Replacing residues in a minibinder against fibroblast growth factor 11-like

The target, from Malacalcyonacea: MNRYMKCLNHEFSHRQGCIFTDFHVHEEVEGVQMFMGRRLPPNPSRRICRLQNRNSFFLTISESGGIMGTKNIQDAFNKIQIISMGKNLISFSPKDSSMYLAVDKNGNMFLTRKTKDVKIDQFIFEEKMDDTFYISYKLKAYRGKRAWYLSIDEHGNVSMVRCLPGTTQANSQFFLIQLKKRHSL

The starting binder, 68 residues long: MSREKLIRIARELIRFLREEVEEGGLDISEEEIRETAAWQFSMYLYENDVEDISDSDELRERFIRKVQ

This is the structural model for those sequences.
């Protein structure tokens, strides 16, 4: 019995700490079952994904190489940590890193630690799926009539682009490919 | 929101990803398609404030069978 749903067994009542976030997502062959709780399951705290826009550029993030786009699916840095920060809110991090992709008030992107020097909303993005199933990533910070959207242009340059909600273009329309995480091979 | 609509959306998500793979826009496995669709379906549910689990093992089994 999954403890997240309810505590139906005395043995499960002793294990109610972080069990509420354990949906056995990576144990299900069909990912669909992760949707079936009485409440939507919380996102895993960290997962490994590839982020690819409609022009086939992968986001790459490395501590040494910066933030770039590439069409090379074999690139070592196109596996990105997606960190859940709430309902449809995420942060990006290089794989195996404690750094976050952050944005300053002028739209410049940089890597930073979660520290007192950076406001938390500078590294939180709202992910939103449109009616065509493409996903956009809107920065939580600095919102007004226009917002900052993650973009990879036709040259592989990664930038933040300001536009009205619902007007994003292909450079800012993404697939977020979930990679199955295995601890041991 | 009805279960039938939810099942239809899940099918459309899987078909969307499979068509992108067939057309060469994505190079991912069927397992990755399923995991990706599962996450996108949860985004749909959140955006539409669907908290009704309807939730029983029955819905979960029907959903799995219909999206395969």
């Amino acid at each position: 019995m999954n403890r997240y749903m309810k505590c139906l067994n005395h043995e499960f009542s002793h294990r109610q700490g972080c069990i509420f976030t354990d949906f056995h997502v990576h144990e299900e062959v069909e990912g669909v079952q992760m949707f079936m709780g009485r409440r939507l399951p919380p996102n895993p705290s960290r997962r490994i994904c590839r982020l690819q826009n409609r022009n086939s550029f992968f986001l790459t993030i490395s501590e040494s190489g910066g933030i770039m786009g590439t069409k090379n699916i074999q690139d070592a840095f196109n596996k990105i940590q997606i960190i859940s920060m709430g309902k449809n809110l995420i942060s990006f991090s290089p794989k195996d890193s404690s750094m976050y992709l952050a944005v300053d008030k002028n739209g410049n992107m940089f890597l930073t630690r979660k520290t007192k020097d950076v406001k938390i909303d500078q590294f939180i993005f709202e992910e939103k799926m449109d009616d065509t199933f493409y996903i956009s990533y809107k920065l939580k910070a600095y919102r007004g009539k226009r917002a900052w959207y993650l973009s990879i242009d036709e040259h592989g340059n990664v930038s933040m682009v300001r536009c009205l909600p619902g007007t994003t273009q292909a450079n800012s329309q993404f697939f977020l490919i979930q990679l199955k995480k295995r601890h041991s091979l | 929101m009805s279960r039938e609509k939810l099942i239809r959306i899940a099918r459309e998500l899987i078909r969307f990803l499979r068509e992108e793979v067939e057309e060469g826009g994505l190079d991912i496995s069927e397992e990755e398609i399923r995991e990706t669709a599962a996450w996108q379906f949860s985004m749909y549910l959140y955006e539409n404030d669907v908290e009704d689990i309807s939730d029983s093992d029955e819905l979960r089994e029907r959903f799995i069978r219909k999206v395969q």

The site lies on target strands and nearby loops. Hydrophobic Met129, Phe133, Tyr134, Ile135, Phe175 and Ile177 are accompanied by polar Arg47, Gln52, Lys87, Asn88, Glu127 and Gln178. The binder meets them with its first two helices and adjoining loops.

All structures and outcomes here come from computation, and none has been measured. Each trial modifies the template, meaning the best design so far. Replaced residues are always the binder's, and the partners they touch are the target's.

1. Phe16, in the first helix, rests against Phe133, Tyr134 and Phe175, while Ala37 has no lasting contact. Is predicted binding diminished by F16Y with A37W? Yes, greatly. No reliable pose emerges. A hydroxyl may be unwelcome among those rings, or the bulky tryptophan may disturb the binder's fold.

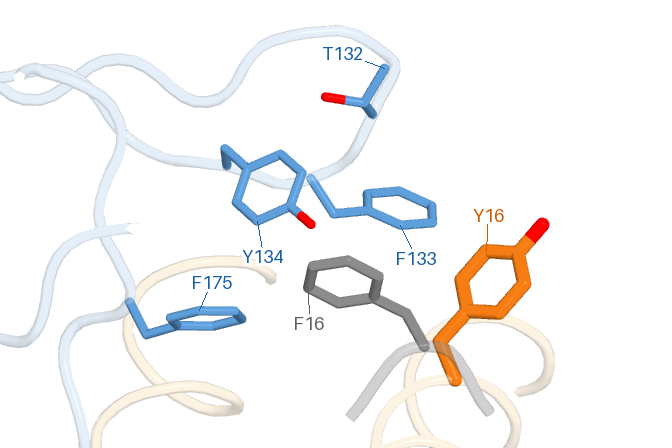
F16Y beside target Phe133, Tyr134 and Phe175, with the old side chain gray, the new one orange and target residues blue. In every panel, a dashed line is a polar contact in that particular model; the description keeps to bonds found in a majority of the models.

2. Arg34 and Ala38, in the second helix, and terminal Gln68 make no steady contact. Would I regret ordering R34H, A38M and Q68K, going by predicted binding? Probably; it gets much worse. The new residues also stay off the target, yet the pose shifts and binder Thr36 leaves Ile177. The contacts offer little explanation.

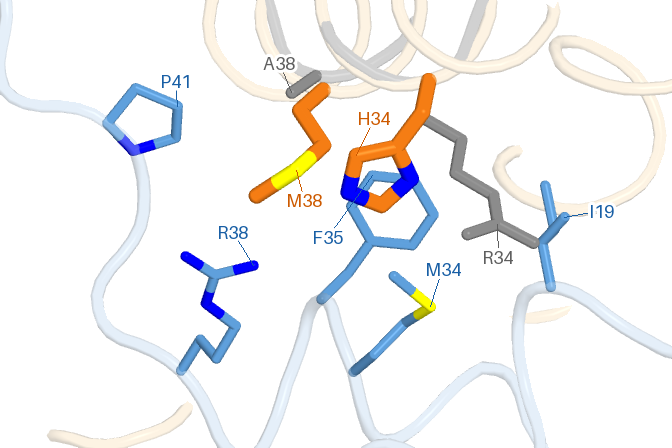
A38M and R34H, with target Met34, Phe35 and Arg38.

3. Phe16 sits in its aromatic cluster, Glu32 grazes Arg50, Gln178 and Leu179, and Arg34 has no steady partner. With F16N, E32Q and R34K, does the modelled binder hold on any differently? Yes, it loses much of its hold. Its placement becomes uncertain, plausibly because small, polar asparagine cannot cover the target's rings.

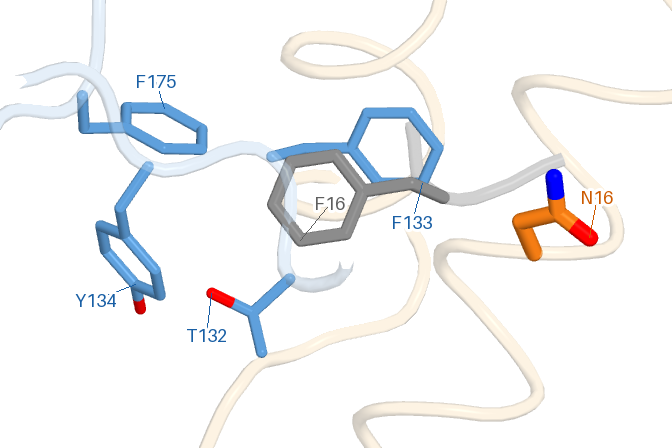
F16N beside target Phe133, Tyr134 and Phe175.

4. Thr36 touches Ile177 and hydrogen-bonds to the Gln178 backbone, while Met43 lies across Glu127, Lys128, Met129 and Ile135. Are T36Y and M43L, plus F16Q in the aromatic cluster, likely to reinforce the interaction? No, they likely undermine it severely. There is no dependable pose. With both helices altered at the interface, blame cannot be assigned.

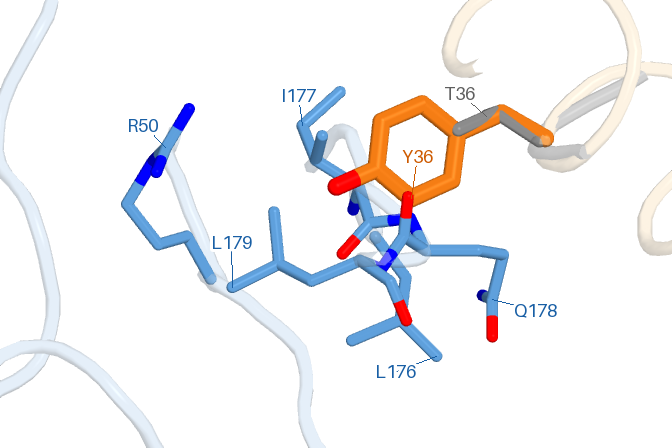
T36Y near target Leu176, Ile177 and Gln178.

5. Trp39 leans on Arg47 and Gln178, a helical turn from Thr36 and its backbone bond. Do T36H and W39Y diminish predicted binding? Yes, sharply. In a different pose, Tyr39 hydrogen-bonds to Glu127 and touches Leu176. His36 lies against Ile177 and Gln178 without the backbone bond, which may require threonine's compact shape.

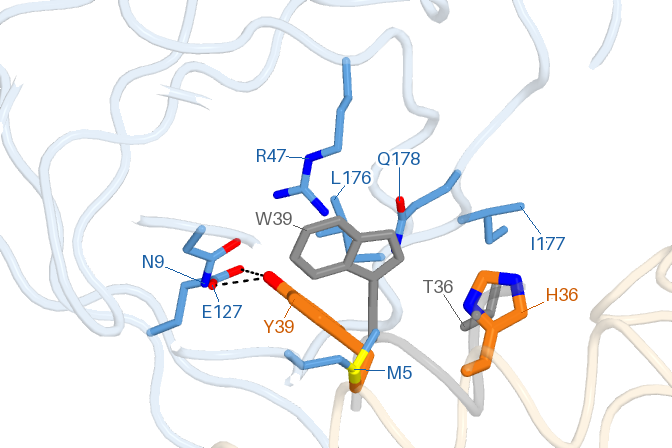
W39Y and T36H near target Arg47, Glu127, Ile177 and Gln178.

6. Leu13 touches Phe133, and Val67, near the binder's end, has no regular partner. Would I regret ordering L13R with V67M? Probably; predicted binding is far worse. No convincing pose forms, perhaps because arginine brings charge into a hydrophobic contact.

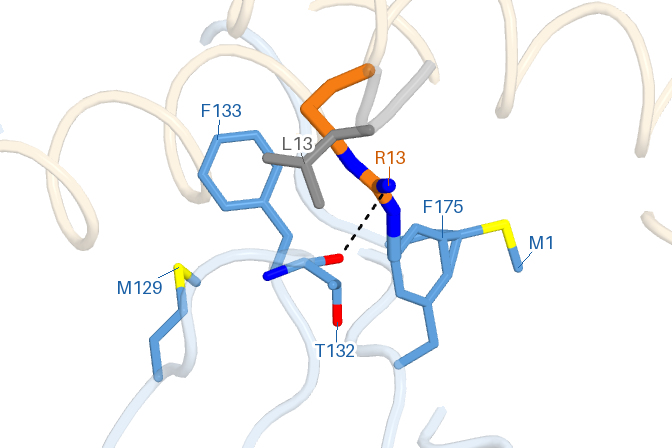
L13R near target Met129, Phe133 and Phe175.

7. Trp39 contacts Arg47 and Gln178, while Ser56 sits off the interface in the third helix. With W39H and S56L, does the modelled binder hold on differently? Yes, it holds better, and this becomes the template. The pose shifts, and His39 hydrogen-bonds to Glu127 while keeping Gln178. A small polar ring may suit these polar neighbours, though Leu56 could contribute indirectly. Tyr39 also bonded to Glu127, so that bond guarantees nothing.

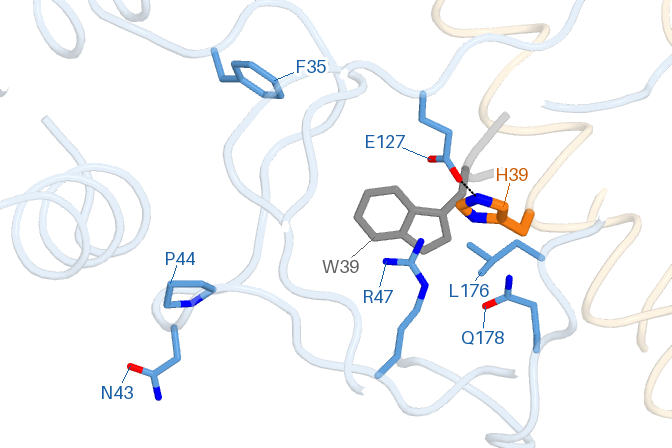
W39H near target Arg47, Glu127 and Gln178.

8. In this template, Leu17 touches Phe175, Gln40 lies on Met129 and Ile135 and bonds to the Phe133 backbone, and Glu47 bonds to the Met129 backbone. Are L17M, Q40H and E47Q likely to reinforce the interaction? No, they likely leave it as is, and the template stays. Met17 keeps Phe175, and Gln47 adds hydrogen bonds to Asn88 and the Glu127 backbone, but His40 lacks the Phe133 bond. Gains and losses may cancel.

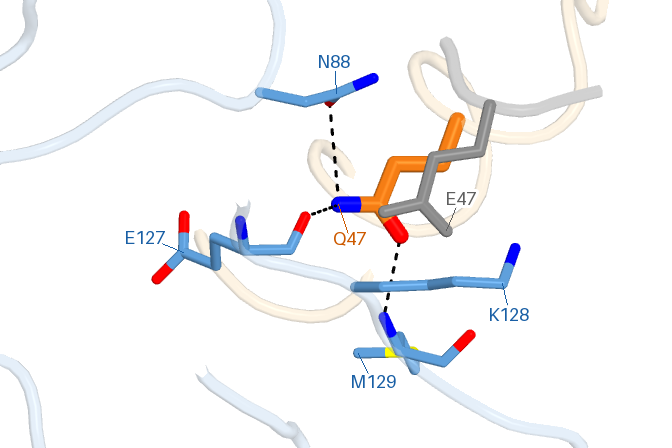
E47Q beside target Asn88, Glu127, Lys128 and Met129.

9. Glu20 hydrogen-bonds to Tyr134 and touches Phe175, loop residue Gly24 has no steady contact, and Gln40 bonds to the Phe133 backbone. Is predicted binding diminished by E20Q, G24H and Q40H? Yes, heavily. Gln20 keeps its partners and His24 reaches Gln52, Ser56 and Phe175, but His40 loses its backbone bond. Binder Phe16 and Leu17 leave Phe175, suggesting that His24 displaces useful packing.

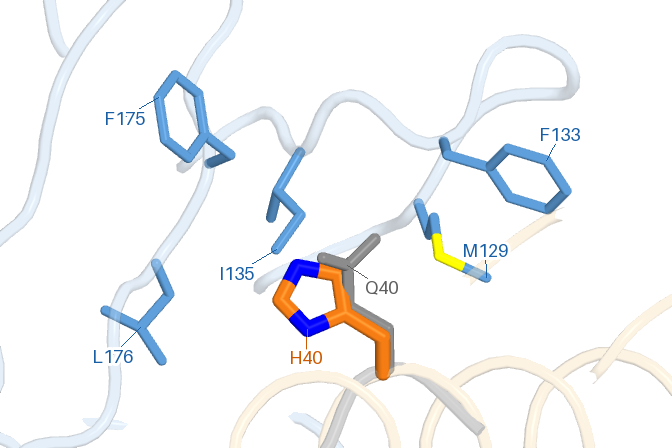
Q40H among target Met129, Phe133, Ile135 and Leu176.

10. Loop residue Leu26 covers Phe175 and Ile177, and Glu47 bonds to the Met129 backbone. Would I regret ordering L26P with E47K? Probably; predicted binding gets worse. Pro26 makes no lasting contact, and Lys47 trades the backbone bond for a salt bridge with Asp131. That bridge apparently cannot repay the losses.

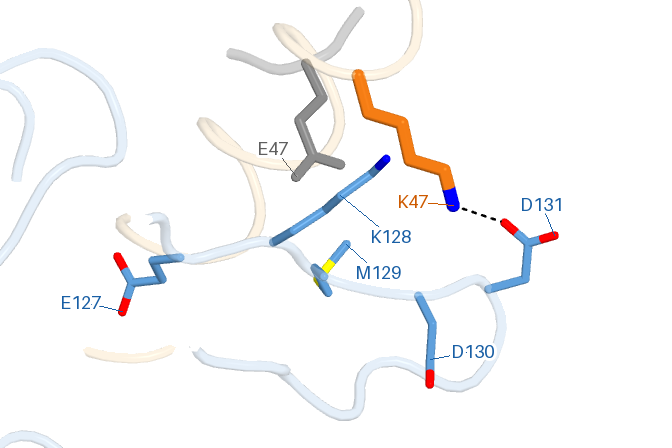
E47K near target Met129, Asp130 and Asp131.

11. Leu13 now spans Met129 and Phe133, while Leu45 is off the interface. With L13V and L45F, does the modelled hold change? Yes, it loosens considerably. Val13 touches Phe133 and Phe175, Phe45 finds no partner, and binder Phe16 and Glu20 lose Tyr134. A shorter side chain at 13 may let the first helix slide.

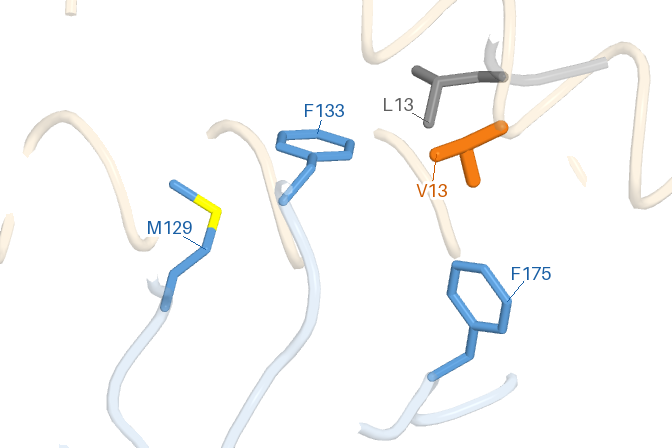
L13V near target Met129, Phe133 and Phe175.

12. Late in the second helix, Ser42 has no steady contact, Tyr46 rests on Lys87 and Asn88, and Glu47 bonds to the Met129 backbone. Are S42D, Y46E and E47Q likely to reinforce the interaction? Yes, likely so, and all are carried into the template. Asp42 stays unpartnered, Glu46 retains Lys87 and Asn88, and Gln47 keeps its bond while settling against Lys128 and Met129. Binder His39 now bonds to Arg47 instead of Glu127. Negative charge may suit the nearby lysine, but no replacement is isolated.

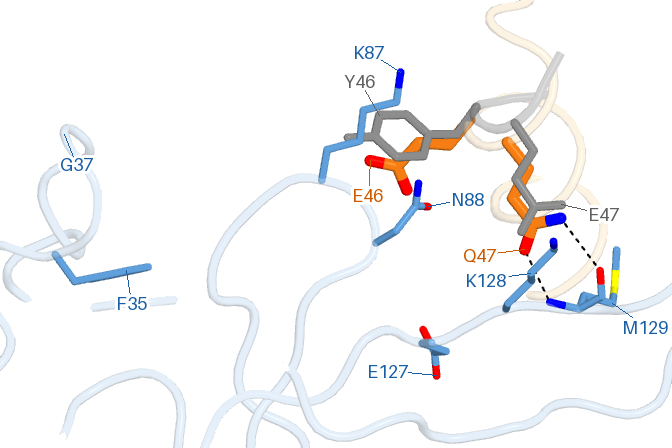
E47Q and Y46E near target Lys87, Asn88, Lys128 and Met129.

13. Leu13 touches Phe133, and Thr36 bonds to the Gln178 backbone. Do L13A and T36S diminish predicted binding? Yes, substantially. Ser36 preserves the bond, but the pose shifts, with Ala13 reaching Phe175 and binder Glu12 and Phe16 leaving Phe133. As with valine, lost bulk at 13 is a plausible cause.

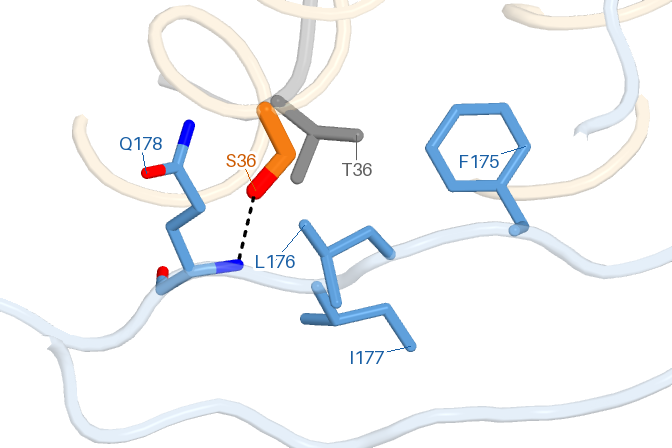
T36S beside target Leu176, Ile177 and Gln178.

14. Leu13 meets Phe133, Glu20 meets Tyr134 and Phe175, and Gly24 is unpartnered. Would I regret ordering L13A, E20Q and G24H? Probably; predicted binding declines. Ala13 sits among Phe133, Tyr134 and Phe175, Gln20 moves to Gln52, and His24 only brushes Ile73. Binder Leu26 loses Phe175, so helix and loop seem to slip together.

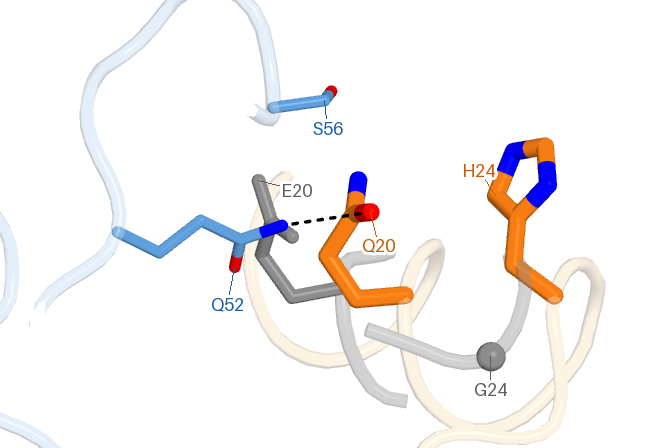
E20Q and G24H near target Gln52 and Ser56.

15. His39 hydrogen-bonds to Arg47 and touches Gln178, while Gly24 has no partner. With G24H and H39L, does the modelled binder hold on differently? Yes, less well. His24 again reaches Gln52, Ser56 and Phe175, while binder Gly25 loses its backbone bond to Gln52. Leu39 touches Arg47, Leu176 and Gln178, but its side chain cannot hydrogen-bond. Either loss could matter.

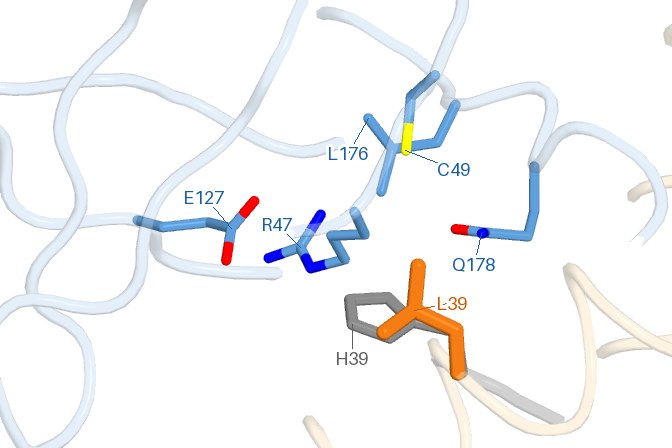
H39L near target Arg47, Leu176 and Gln178.

16. Gln40 and Met43 both cover Met129 and Ile135, with Gln40 also bonding to the Phe133 backbone. Are Q40H and M43I likely to reinforce the interaction? No, they likely undermine it. His40 bonds to the Phe133 and Leu176 backbones, and Ile43's backbone bonds to Asn88, yet neither touches Met129. Covering that methionine may matter more than extra bonds.

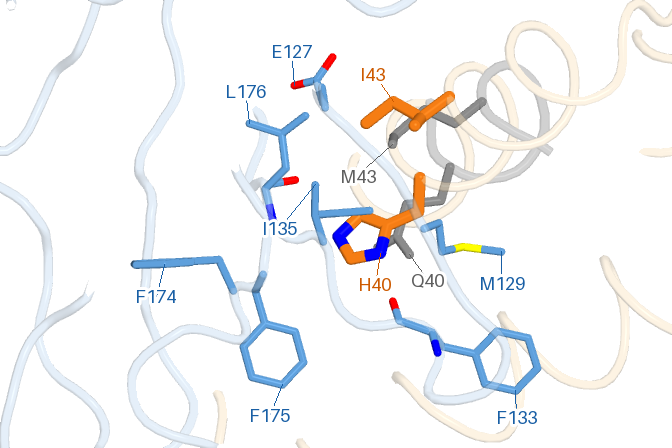
M43I and Q40H near target Met129, Phe133, Ile135 and Leu176.

17. Leu13 rests on Phe133, and Tyr44 on Met129. Is predicted binding diminished by L13A with Y44F? Yes, markedly. Phe44 spreads onto Asp131, Thr132 and Phe133, but Ala13 again settles among the aromatic rings, binder Phe16 leaves Phe133, and Glu20 loses its Tyr134 bond. The recurring shift points toward the alanine.

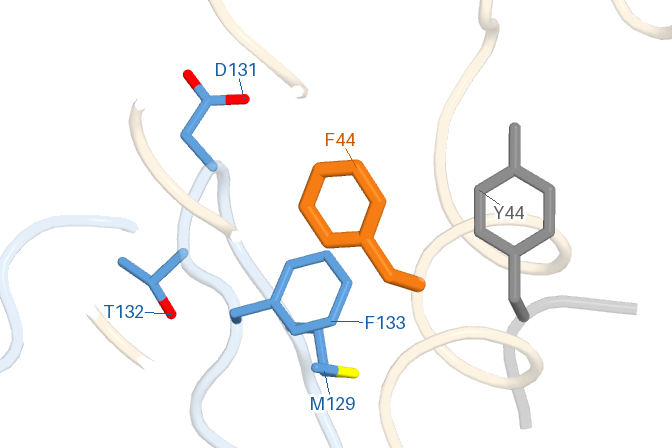
Y44F beside target Met129, Asp131, Thr132 and Phe133.

18. Leu13 contacts Phe133, loop residue Ile28 contacts Ile177, and Leu45 has no partner. Would I regret ordering L13A, I28L and L45T? Probably; predicted binding weakens. Leu28 keeps Ile177 and Thr45 stays clear, while Ala13 meets Phe133, Tyr134 and Phe175. Binder Phe16 loses Phe133 and Tyr134, again suggesting that leucine keeps this helix in register.

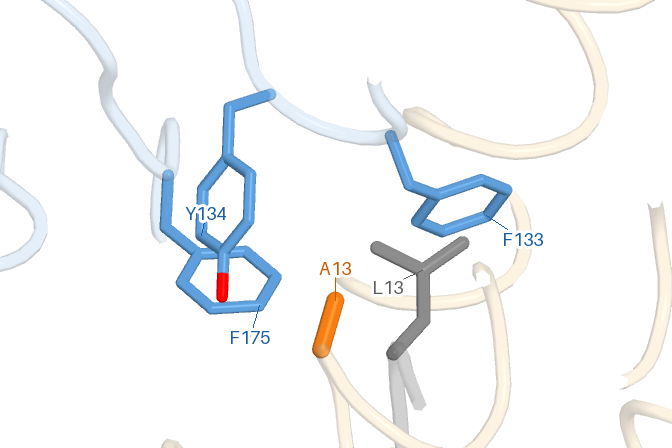
L13A near target Phe133, Tyr134 and Phe175.

The best design comes from trial 12 and carries W39H, S42D, Y46E, E47Q and S56L. It has a confidently modelled interface and is predicted to bind far better than the starting binder.

Its sequence: MSREKLIRIARELIRFLREEVEEGGLDISEEEIRETAAHQFDMYLEQNDVEDISDLDELRERFIRKVQ

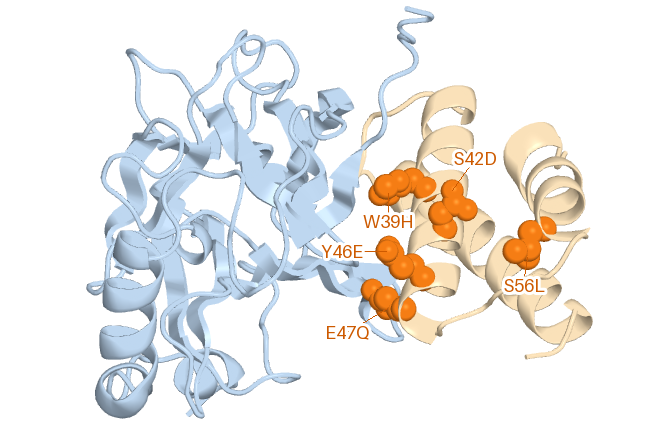
The final complex, with the target pale blue, the binder pale orange and side chains that differ from the start as orange spheres.

What does this target want? Since replacements always came in groups, preferences at single positions remain inferences. The predictions favor hydrophobic cover for target Phe133, Tyr134, Phe175 and Ile177, supplied by binder Leu13, Phe16, Leu26 and Ile28. Binder Gln40, Met43 and Tyr44 cover target Met129.

Around this core, they favor polar groups on the binder: Glu20 bonding to Tyr134, compact Thr36 to the Gln178 backbone, His39 to Arg47, and Gln47 to the Met129 backbone. Acidic binder residues suit the target's lysines, with Glu46 and Asp49 near Lys87 and Glu31 at Lys180.

The predictions disfavor shrinking or charging binder position 13, adding polarity at 16, large rings at 36, histidine at 24 and proline at 26. Above all, they discourage gaining contacts at the edges at the cost of the hydrophobic core.